# Antibody Fv variants against a Methanoculleus HicB-family protein

The target is a predicted HicB-family nuclease of the RNase H fold from Methanoculleus.

Target sequence: MEFTVVIQKAEEGGFWAEVPALPGCYSQGETVEETLENIREAIEGHVEALRQEGQGVPPEEDLIIGRVRVSEGVA

Starting Fv, numbered sequentially along each chain: VH: QVQLQQSGPELVKPGASVKISCKASGYISTFGFESWVKQRPGEGPEWIGRIVIPPDDTSSTGKFKDKATLTADKSSNTAYIHLSSLTSEDSAVYFCARSKTSYYLDYWGQGTTLTVSS VL: DIQMTQSPASLSASVGEAVTITCRLSENVLRYLAWYQQKQGKSPQLLVYRASKLAEGVPSRFSGSGSGTQFSLKINSLQPEDFGTYYCQHGLGTTLTFGGGTKLEIK

This is the structural model for those sequences.
């Protein structure tokens, strides 16, 4: 199964990630690759915790990712 | 090297509230899991909960949900635990701990001794 | 709640001996188990994470193993500075839980 991961760069360097379908699931890394490795581990633990509580894995059906262009300002 | 410095010991009466601080210094990411751990004399550590910075997402065990409130001030790199309605059962050492991952704690504060005494 | 049982609860050993401490859990925690050492009056310190990875600066005489519901911490060639209490800890999902501890005394 796959999950959407949102990765942001920290101001001091490095990255952190969250998983929209799994509230409370986060990771950090010094590189994007390390961050993806760490979020994979966090997802595994989170999914297992949900299964042990008798809950299913939330679907991503309602997730929409959009980009919007805005004006730069005055001429 | 990350260092966590906690506020000093507290001696309070039953029914009072207390706020313990944990200031991070050194090389710290603006992202982190900041946890609080309680340890009574002769007992093992007991995880209270954590706050994830920057989203301010908190989680805690049900035992502490009405006892402890976790907050953070990102501009000062300081985390706080607010303990309310104190009883003698709340007397313990409280540690803050910070990590880059959700499943272990690699940086620990020195501990803050809380004594609730009538 | 995942129940954790450390064994033994306490043990004594001589400098130079090897010891093994175990942690059993009531539920599968995959490989997400850590070990800590706590000396009296001090905060815990991370020794092992992800079941078998040594934390920064931890001597190679420490090793962790296991997965799922049973894990072990082994200390080879015990040193005087190794006395203290050892805790296992799992972190599945958003919560962390510590074991009851194993007190290690050096003869």
């Amino acid at each position: 199964m796959e999950f959407t991961v949102v990765i942001q760069k920290a101001e001091e360097g490095g990255f952190w990630a969250e998983v929209p379908a799994l509230p409370g699931c986060y990771s950090q890394g010094e590189t994007v690759e390390e961050t993806l490795e760490n979020i994979r581990e966090a997802i595994e633990g989170h999914v297992e915790a949900l299964r042990q509580e008798g809950q299913g894995v939330p679907p991503e059906e309602d997730l929409i990712i959009g980009r919007v262009r805005v004006s730069e300002g005055v001429a | 090297q990350v260092q966590l410095q906690q506020s000093g010991p507290e001696l309070v009466k039953p029914g009072a509230s207390v706020k313990i601080s944990c200031k991070a210094s050194g090389y710290i990411s603006t992202f982190g899991f900041e946890s609080w751990v309680k340890q009574r004399p002769g007992e093992g550590p007991e995880w209270i909960g954590r706050i994830v910075i920057p989203p301010d997402d908190t989680s805690s065990t049900g035992k502490f949900k009405d006892k402890a409130t976790l907050t953070a001030d990102k501009s000062s790199n300081t985390a706080y635990i607010h303990l309310s309605s104190l009883t003698s059962e709340d007397s313990a050492v409280y540690f803050c701990a910070r990590s880059k991952t959700s499943y272990y704690l690699d940086y620990w504060g020195q501990g803050t001794t809380l004594t609730v005494s009538s | 709640d995942i129940q954790m049982t450390q064994s033994p609860a306490s043990l004594s050993a001589s400098v130079g001996e090897a010891v093994t401490i175990t942690c059993r859990l009531s539920e599968n925690v995959l490989r997400y188990l850590a070990w800590y050492q706590q000396k009296q009056g001090k905060s815990p310190q991370l020794l092992v994470y992800r079941a078998s990875k040594l934390a920064e600066g931890v001597p190679s005489r420490f090793s962790g193993s296991g997965s799922g519901t049973q894990f072990s911490l082994k200390i080879n060639s015990l040193q005087p500075e190794d006395f203290g209490t050892y805790y296992c800890q799992h972190g599945l999902g958003t919560t962390l839980t510590f074991g009851g501890g194993t007190k290690l005394e050096i003869k």

All structures and outcomes here come from computation, and none from experiment.

## Heavy-chain D57→N + light-chain G93→E

Heavy-chain D57 hydrogen-bonds to target Y26, and light-chain G93 grazes target G45, H46 and A49. As modeled, the pair appears to impair binding severely. No reliable pose emerges, but glutamate may crowd the target helix where glycine fits.

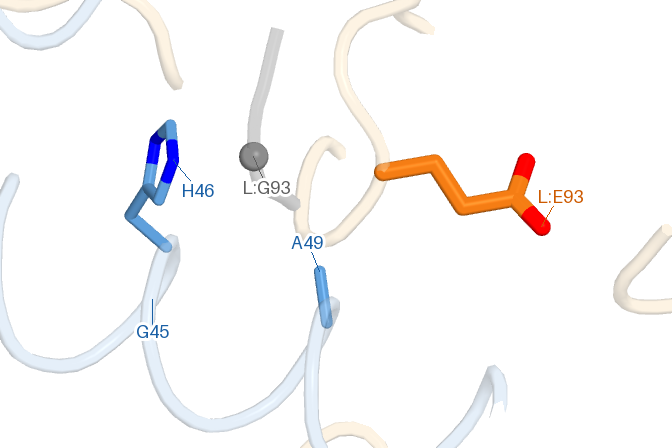
Light-chain G93→E near target G45, H46 and A49, with the old side chain gray, the new one orange and target residues blue. Throughout, dashed lines are the polar contacts of just the one model drawn; only those that persist from model to model count as bonds in the text.

## Heavy-chain V52→I + light-chain N28→W

Heavy-chain V52 rests against target Y26, and the backbone of light-chain N28 hydrogen-bonds to target Q52. The predicted binding call is a large loss. Both swaps add bulk, but the pose is too uncertain to implicate either.

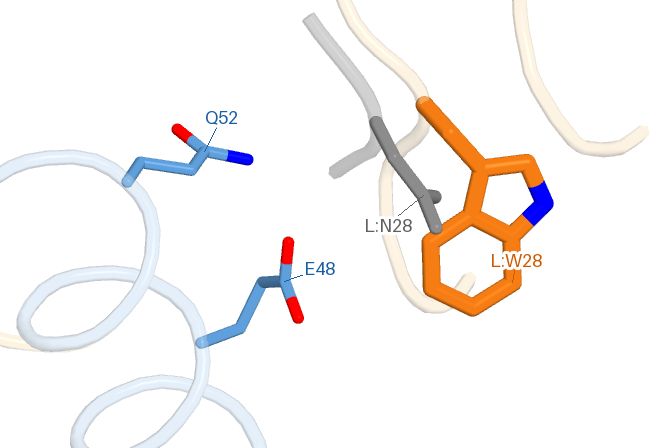
Light-chain N28→W, overlaid on the parent's pose, with target E48 and Q52.

## Heavy-chain Y103→F + light-chain T94→I

Heavy-chain Y103 hydrogen-bonds to target E41, and light-chain T94 touches target G24. With these swaps, the binder is predicted to bind more tightly, and the variant becomes the parent sequence.

F103 lies against target E41 and A42, while I94 reaches both G24 and H46. Light-chain G93 gains a backbone hydrogen bond with target G45, and light-chain Y32 loses its G45 contact and its bond to the E41 backbone. Added nonpolar contact may explain the gain.

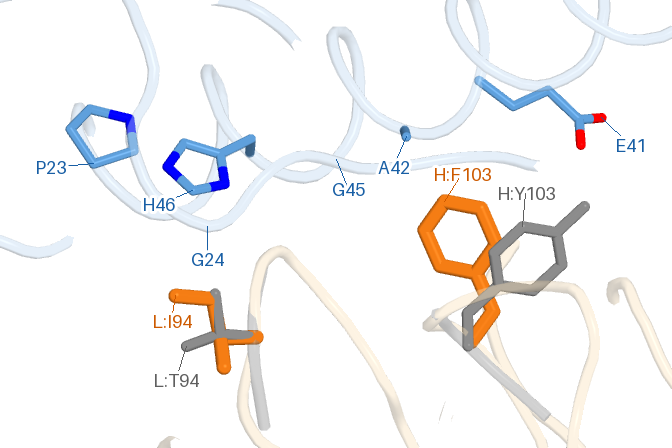
Light-chain T94→I + heavy-chain Y103→F near target G24, E41, A42 and H46.

## Heavy-chain F33→L + P54→V

Heavy-chain F33 and P54 contact the target's strand residues Y26 and W16, respectively. Calculations indicate that the pair strongly disfavors complex formation. The variant cannot be placed reliably, and losing either aromatic contact or proline's rigidity could be responsible.

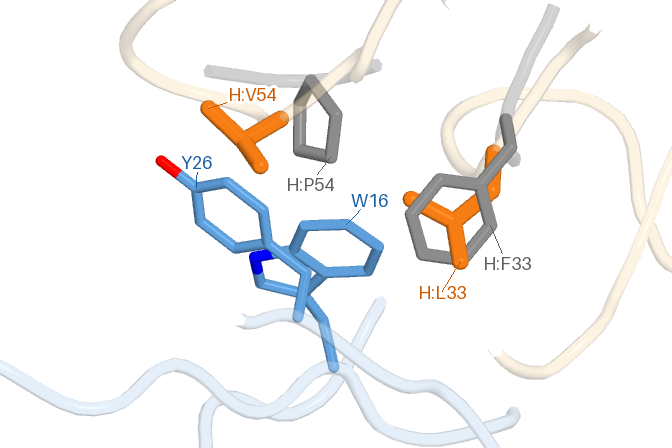
Heavy-chain F33→L + P54→V with target W16 and Y26.

## Light-chain E27→T + G93→I

Light-chain E27 touches target Q52, and G93 shares a backbone hydrogen bond with target G45. The modeled pair appears to weaken binding greatly and yields no dependable pose. Like the earlier glutamate, isoleucine may not fit at 93, though neither is tested alone.

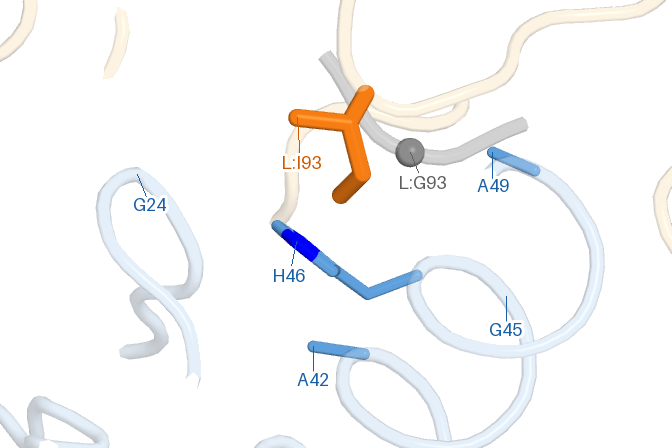
Light-chain G93→I near target G45, H46 and A49.

## Heavy-chain V52→T + light-chain L92→T

Heavy-chain V52 contacts target Y26, and light-chain L92 covers target G45, E48 and A49. The computed call is a large loss of binding, with an uncertain pose. Each threonine puts a hydroxyl into a nonpolar contact, which may be costly.

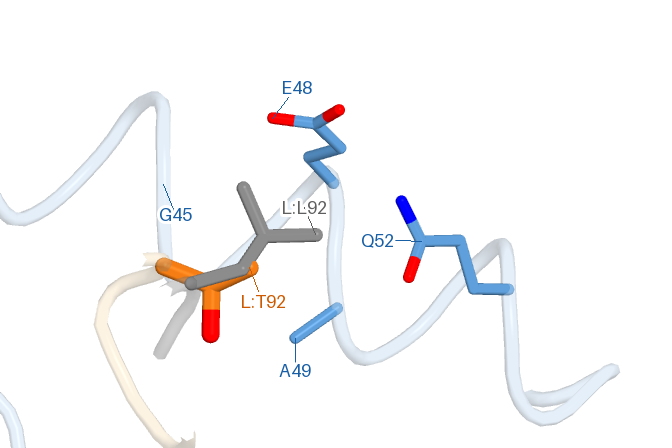
Light-chain L92→T with target G45, E48, A49 and Q52.

## Light-chain L92→H

This swap changes only the leucine lying over target G45, E48 and A49. The binder is predicted to bind far less tightly, and no convincing pose is found. The small glycine and alanine probably leave a patch on the helix that suits leucine better than a polar ring.

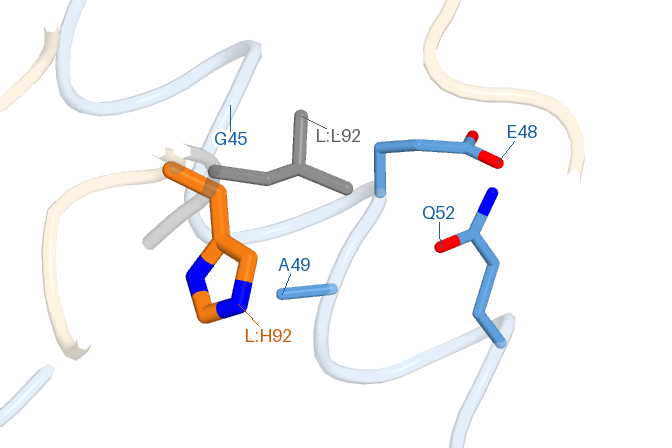
Light-chain L92→H with target G45, E48, A49 and Q52.

## Light-chain Y32→F

Light-chain Y32, in CDR-L1, touches target E41 and E44 and hydrogen-bonds to E44. Calculations indicate that the swap favors complex formation, and it enters the parent sequence.

F32 contacts target E41 and G45. The E44 hydrogen bond disappears, as does the backbone bond between light-chain G93 and target G45. Seating the ring over the exposed glycine seems to be worth more than these polar contacts.

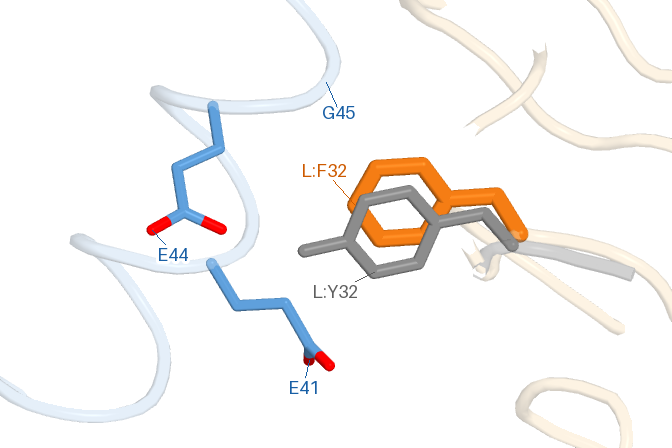
Light-chain Y32→F with target E41, E44 and G45.

## Heavy-chain V52→M + D57→E

Both CDR-H2 residues touch target Y26, D57 with a hydrogen bond. In the model, the pair appears to impair binding severely.

E57 keeps that bond, M52 also reaches target W16, and heavy-chain K74 gains a salt bridge to target E11. However, heavy-chain F31 loses target Y26 and S27, and heavy-chain R50 loses its bond to the target G24 backbone. The longer side chains may displace their neighbors.

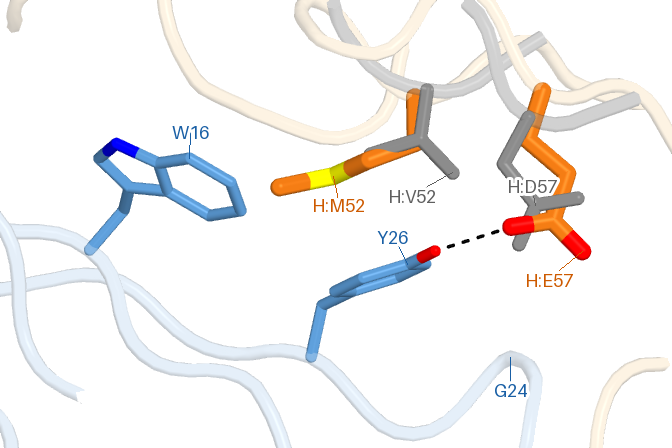
Heavy-chain D57→E + V52→M with target W16, G24 and Y26.

## Heavy-chain T30→S + light-chain F32→Y

Heavy-chain T30 touches target E12, and light-chain F32 touches target E41 and G45. The predicted binding call is a loss.

Y32 again trades G45 for E44, while S30 only brushes target A10 and Q28, and heavy-chain F31 loses target W16, Y26 and S27. The result fits a preference for phenylalanine at light-chain 32, although serine may contribute.

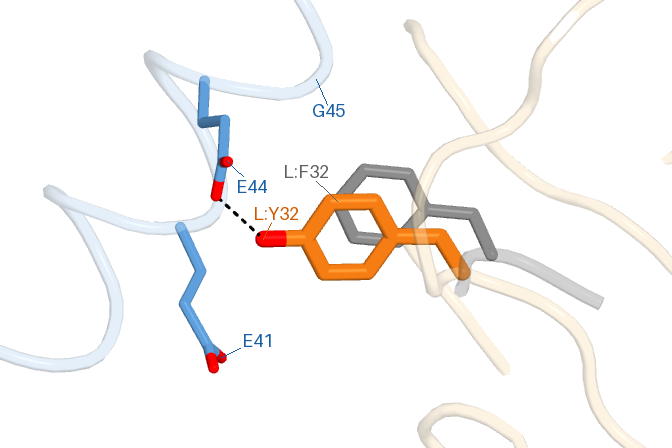
Light-chain F32→Y with target E41, E44 and G45.

## Heavy-chain K100→R + F103→L

In CDR-H3, K100 skims target Q28, and F103 contacts target E41 and A42. With this pair, the binder is expected to bind less tightly.

R100 lies against Q28 and forms a salt bridge with target E34, while L103 keeps only E41. Losing the ring may outweigh the new charge pair, but the effects are not separated.

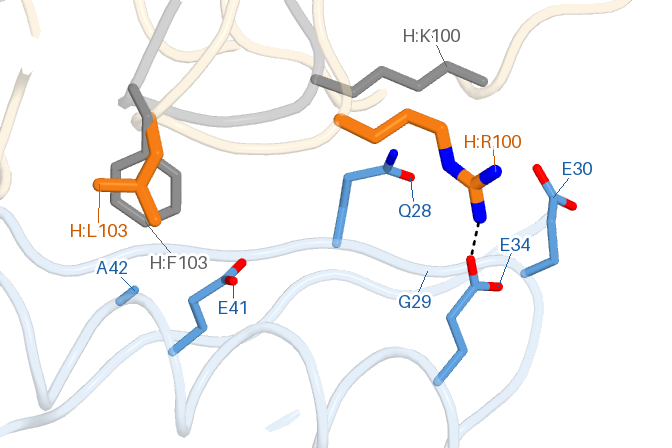
Heavy-chain K100→R + F103→L near target Q28, E34, E41 and A42.

## Light-chain N28→Q

Light-chain N28 hydrogen-bonds through its backbone to target Q52. Calculations indicate that the swap strongly disfavors complex formation, leaving no trustworthy pose. Glutamine could make the same backbone bond, so the contact does not explain this. Asparagine may help shape CDR-L1.

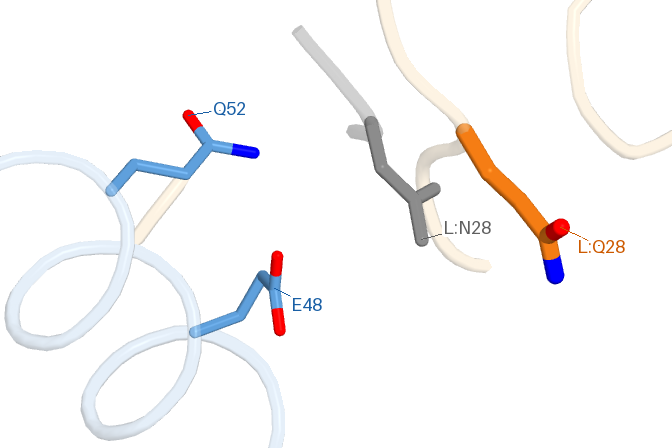
Light-chain N28→Q with target E48 and Q52.

## Heavy-chain T30→S + G32→A

In CDR-H1, T30 touches target E12, and G32 has no stable target contact. The modeled pair appears to enhance binding, and both swaps join the parent sequence.

S30 hydrogen-bonds to target E12 through both backbone and side chain, while A32 still makes no stable contact. Serine lacks these bonds in the earlier variant with G32, so alanine may steady the loop. Neither swap is tested alone.

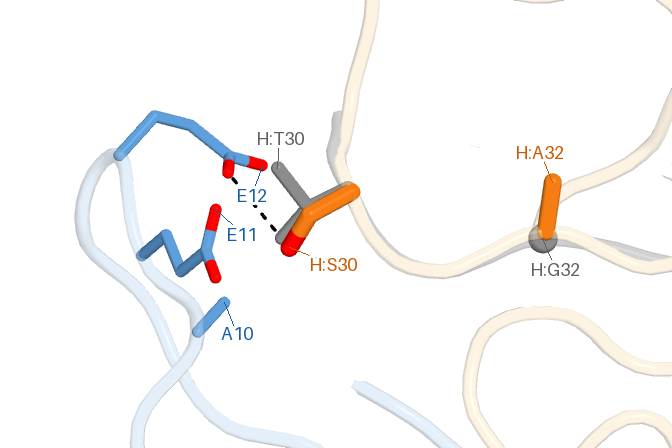
Heavy-chain T30→S + G32→A with target A10, E11 and E12.

## Light-chain I94→Y

Light-chain I94, in CDR-L3, contacts target G24 and H46. The computed binding call is a loss.

Y94 keeps both contacts, adds target C25 and hydrogen-bonds to H46, but heavy-chain R50 loses its bond to the target G24 backbone. The ring may be too large for this site.

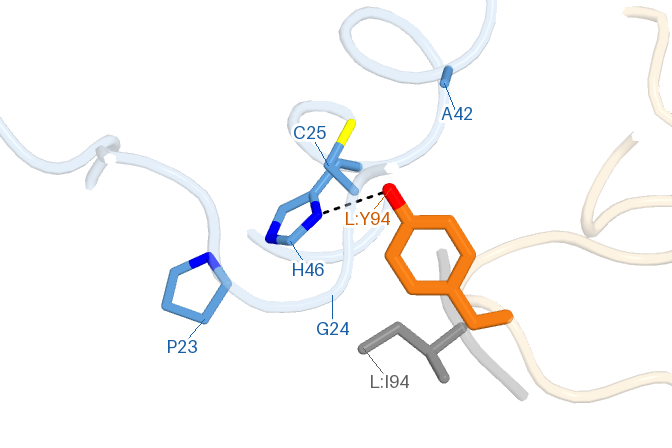
Light-chain I94→Y with target G24, C25 and H46.

## Heavy-chain F31→L + light-chain L92→D

Heavy-chain F31 spans target W16, Y26, S27 and Q28, and light-chain L92 covers target G45, E48 and A49. The variant is predicted to bind far less tightly.

L31 retains only W16 and Y26. D92 keeps A49 and gains a backbone bond with target H46, but loses G45 and E48. Reduced coverage at both sites, and a negative charge near E48, are plausible causes.

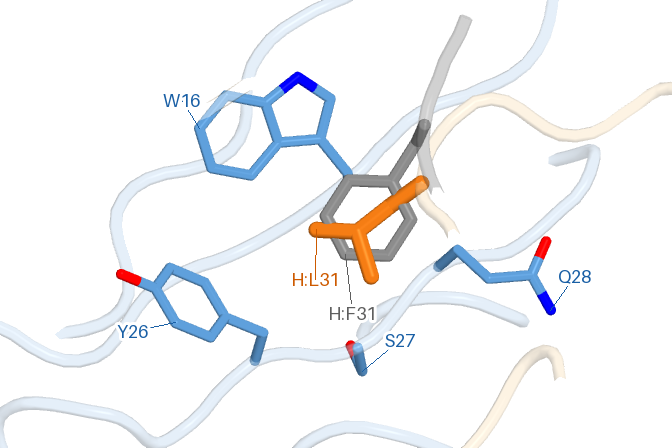
Heavy-chain F31→L with target W16, Y26, S27 and Q28.

## Heavy-chain F103→H

Heavy-chain F103 rests against target E41 and A42. Calculations indicate that the swap is roughly neutral toward complex formation, and it is not kept. H103 meets both residues only lightly, suggesting that close contact here is not essential.

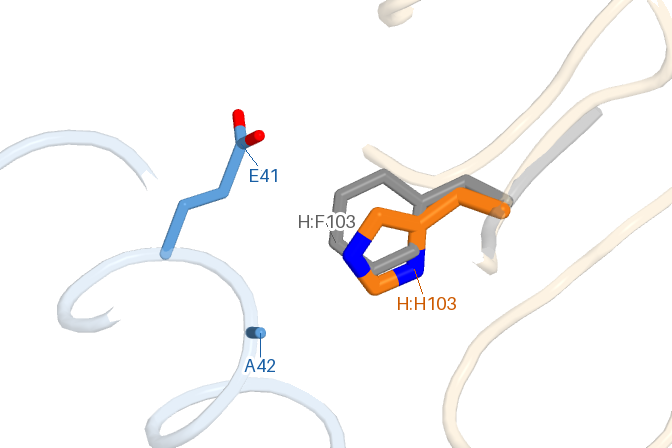
Heavy-chain F103→H with target E41 and A42.

## Heavy-chain S29→R

Heavy-chain S29 makes only glancing contact with target E12. As modeled, the swap appears to leave binding about the same, and the parent sequence stands.

R29 forms salt bridges with target E12 and E30 and hydrogen-bonds to the target G13 backbone. The cost of desolvating and ordering arginine may cancel these additions.

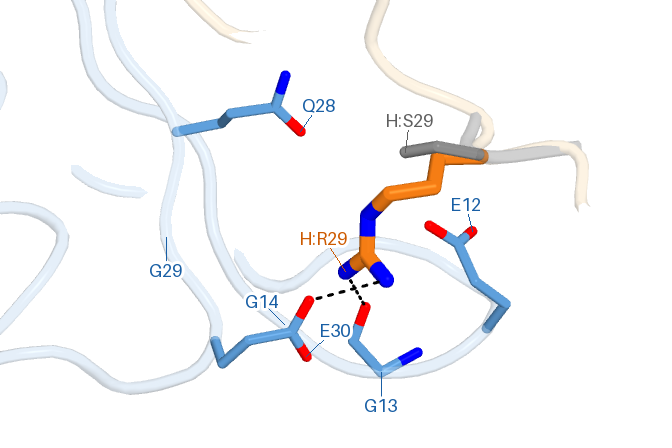
Heavy-chain S29→R near target E12, G13 and E30.

## Heavy-chain F103→Y

This swap restores the starting residue where F103 touches target E41 and A42. The predicted binding call is essentially no change, and F103 stays.

Y103 touches and hydrogen-bonds to E41. The tie suggests that light-chain T94→I drives the earlier gain from that pair, although the surrounding sequence now differs.

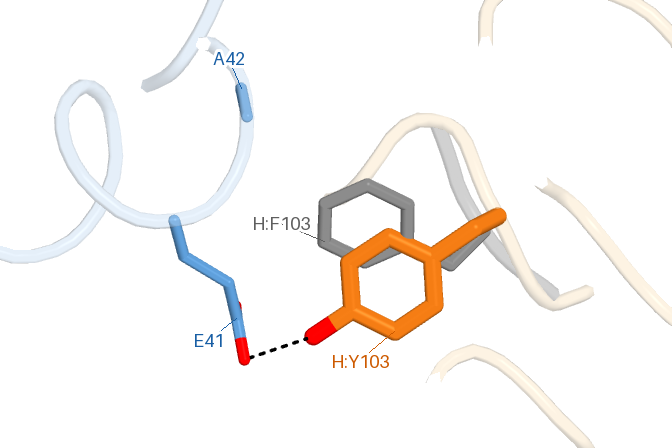
Heavy-chain F103→Y with target E41 and A42.

## Final design

The best design carries heavy-chain T30→S + G32→A + Y103→F and light-chain Y32→F + T94→I. It is predicted to bind far better than the starting Fv, with a confidently modeled interface.

Final sequence: VH: QVQLQQSGPELVKPGASVKISCKASGYISSFAFESWVKQRPGEGPEWIGRIVIPPDDTSSTGKFKDKATLTADKSSNTAYIHLSSLTSEDSAVYFCARSKTSFYLDYWGQGTTLTVSS VL: DIQMTQSPASLSASVGEAVTITCRLSENVLRFLAWYQQKQGKSPQLLVYRASKLAEGVPSRFSGSGSGTQFSLKINSLQPEDFGTYYCQHGLGITLTFGGGTKLEIK

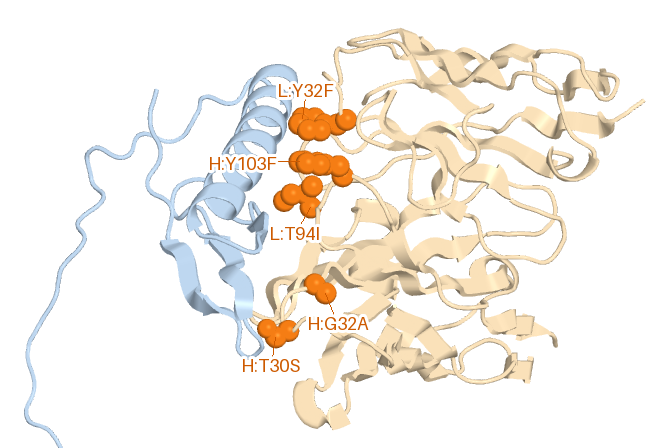
The whole final complex, with the target pale blue, the binder pale orange and side chains that differ from the start as orange spheres.

## What the target wants from a binder

The predictions favor compact nonpolar coverage of the target's helix and the adjacent G24: light-chain F32 over G45, L92 over G45 and A49, and I94 between G24 and H46. They also favor keeping light-chain N28 beside target Q52 and, less certainly, glycine at light-chain 93. Light-chain R50 pairs with target E41 in both starting and final models, but is untested.

On the target's strands, heavy-chain F31, F33, V52, P54, P55 and D57 carry the contact around W16 and Y26. Every variant that alters this group fares much worse, though always with paired swaps. Heavy-chain S30 with A32 is favored beside target E12, and heavy-chain 103 accepts phenylalanine, tyrosine or histidine.

The predictions disfavor polar residues at light-chain 92, tyrosine at light-chain 32 or 94, and larger residues at light-chain 28. Although the target is acidic, neither arginine variant improves predicted binding despite its added salt bridging.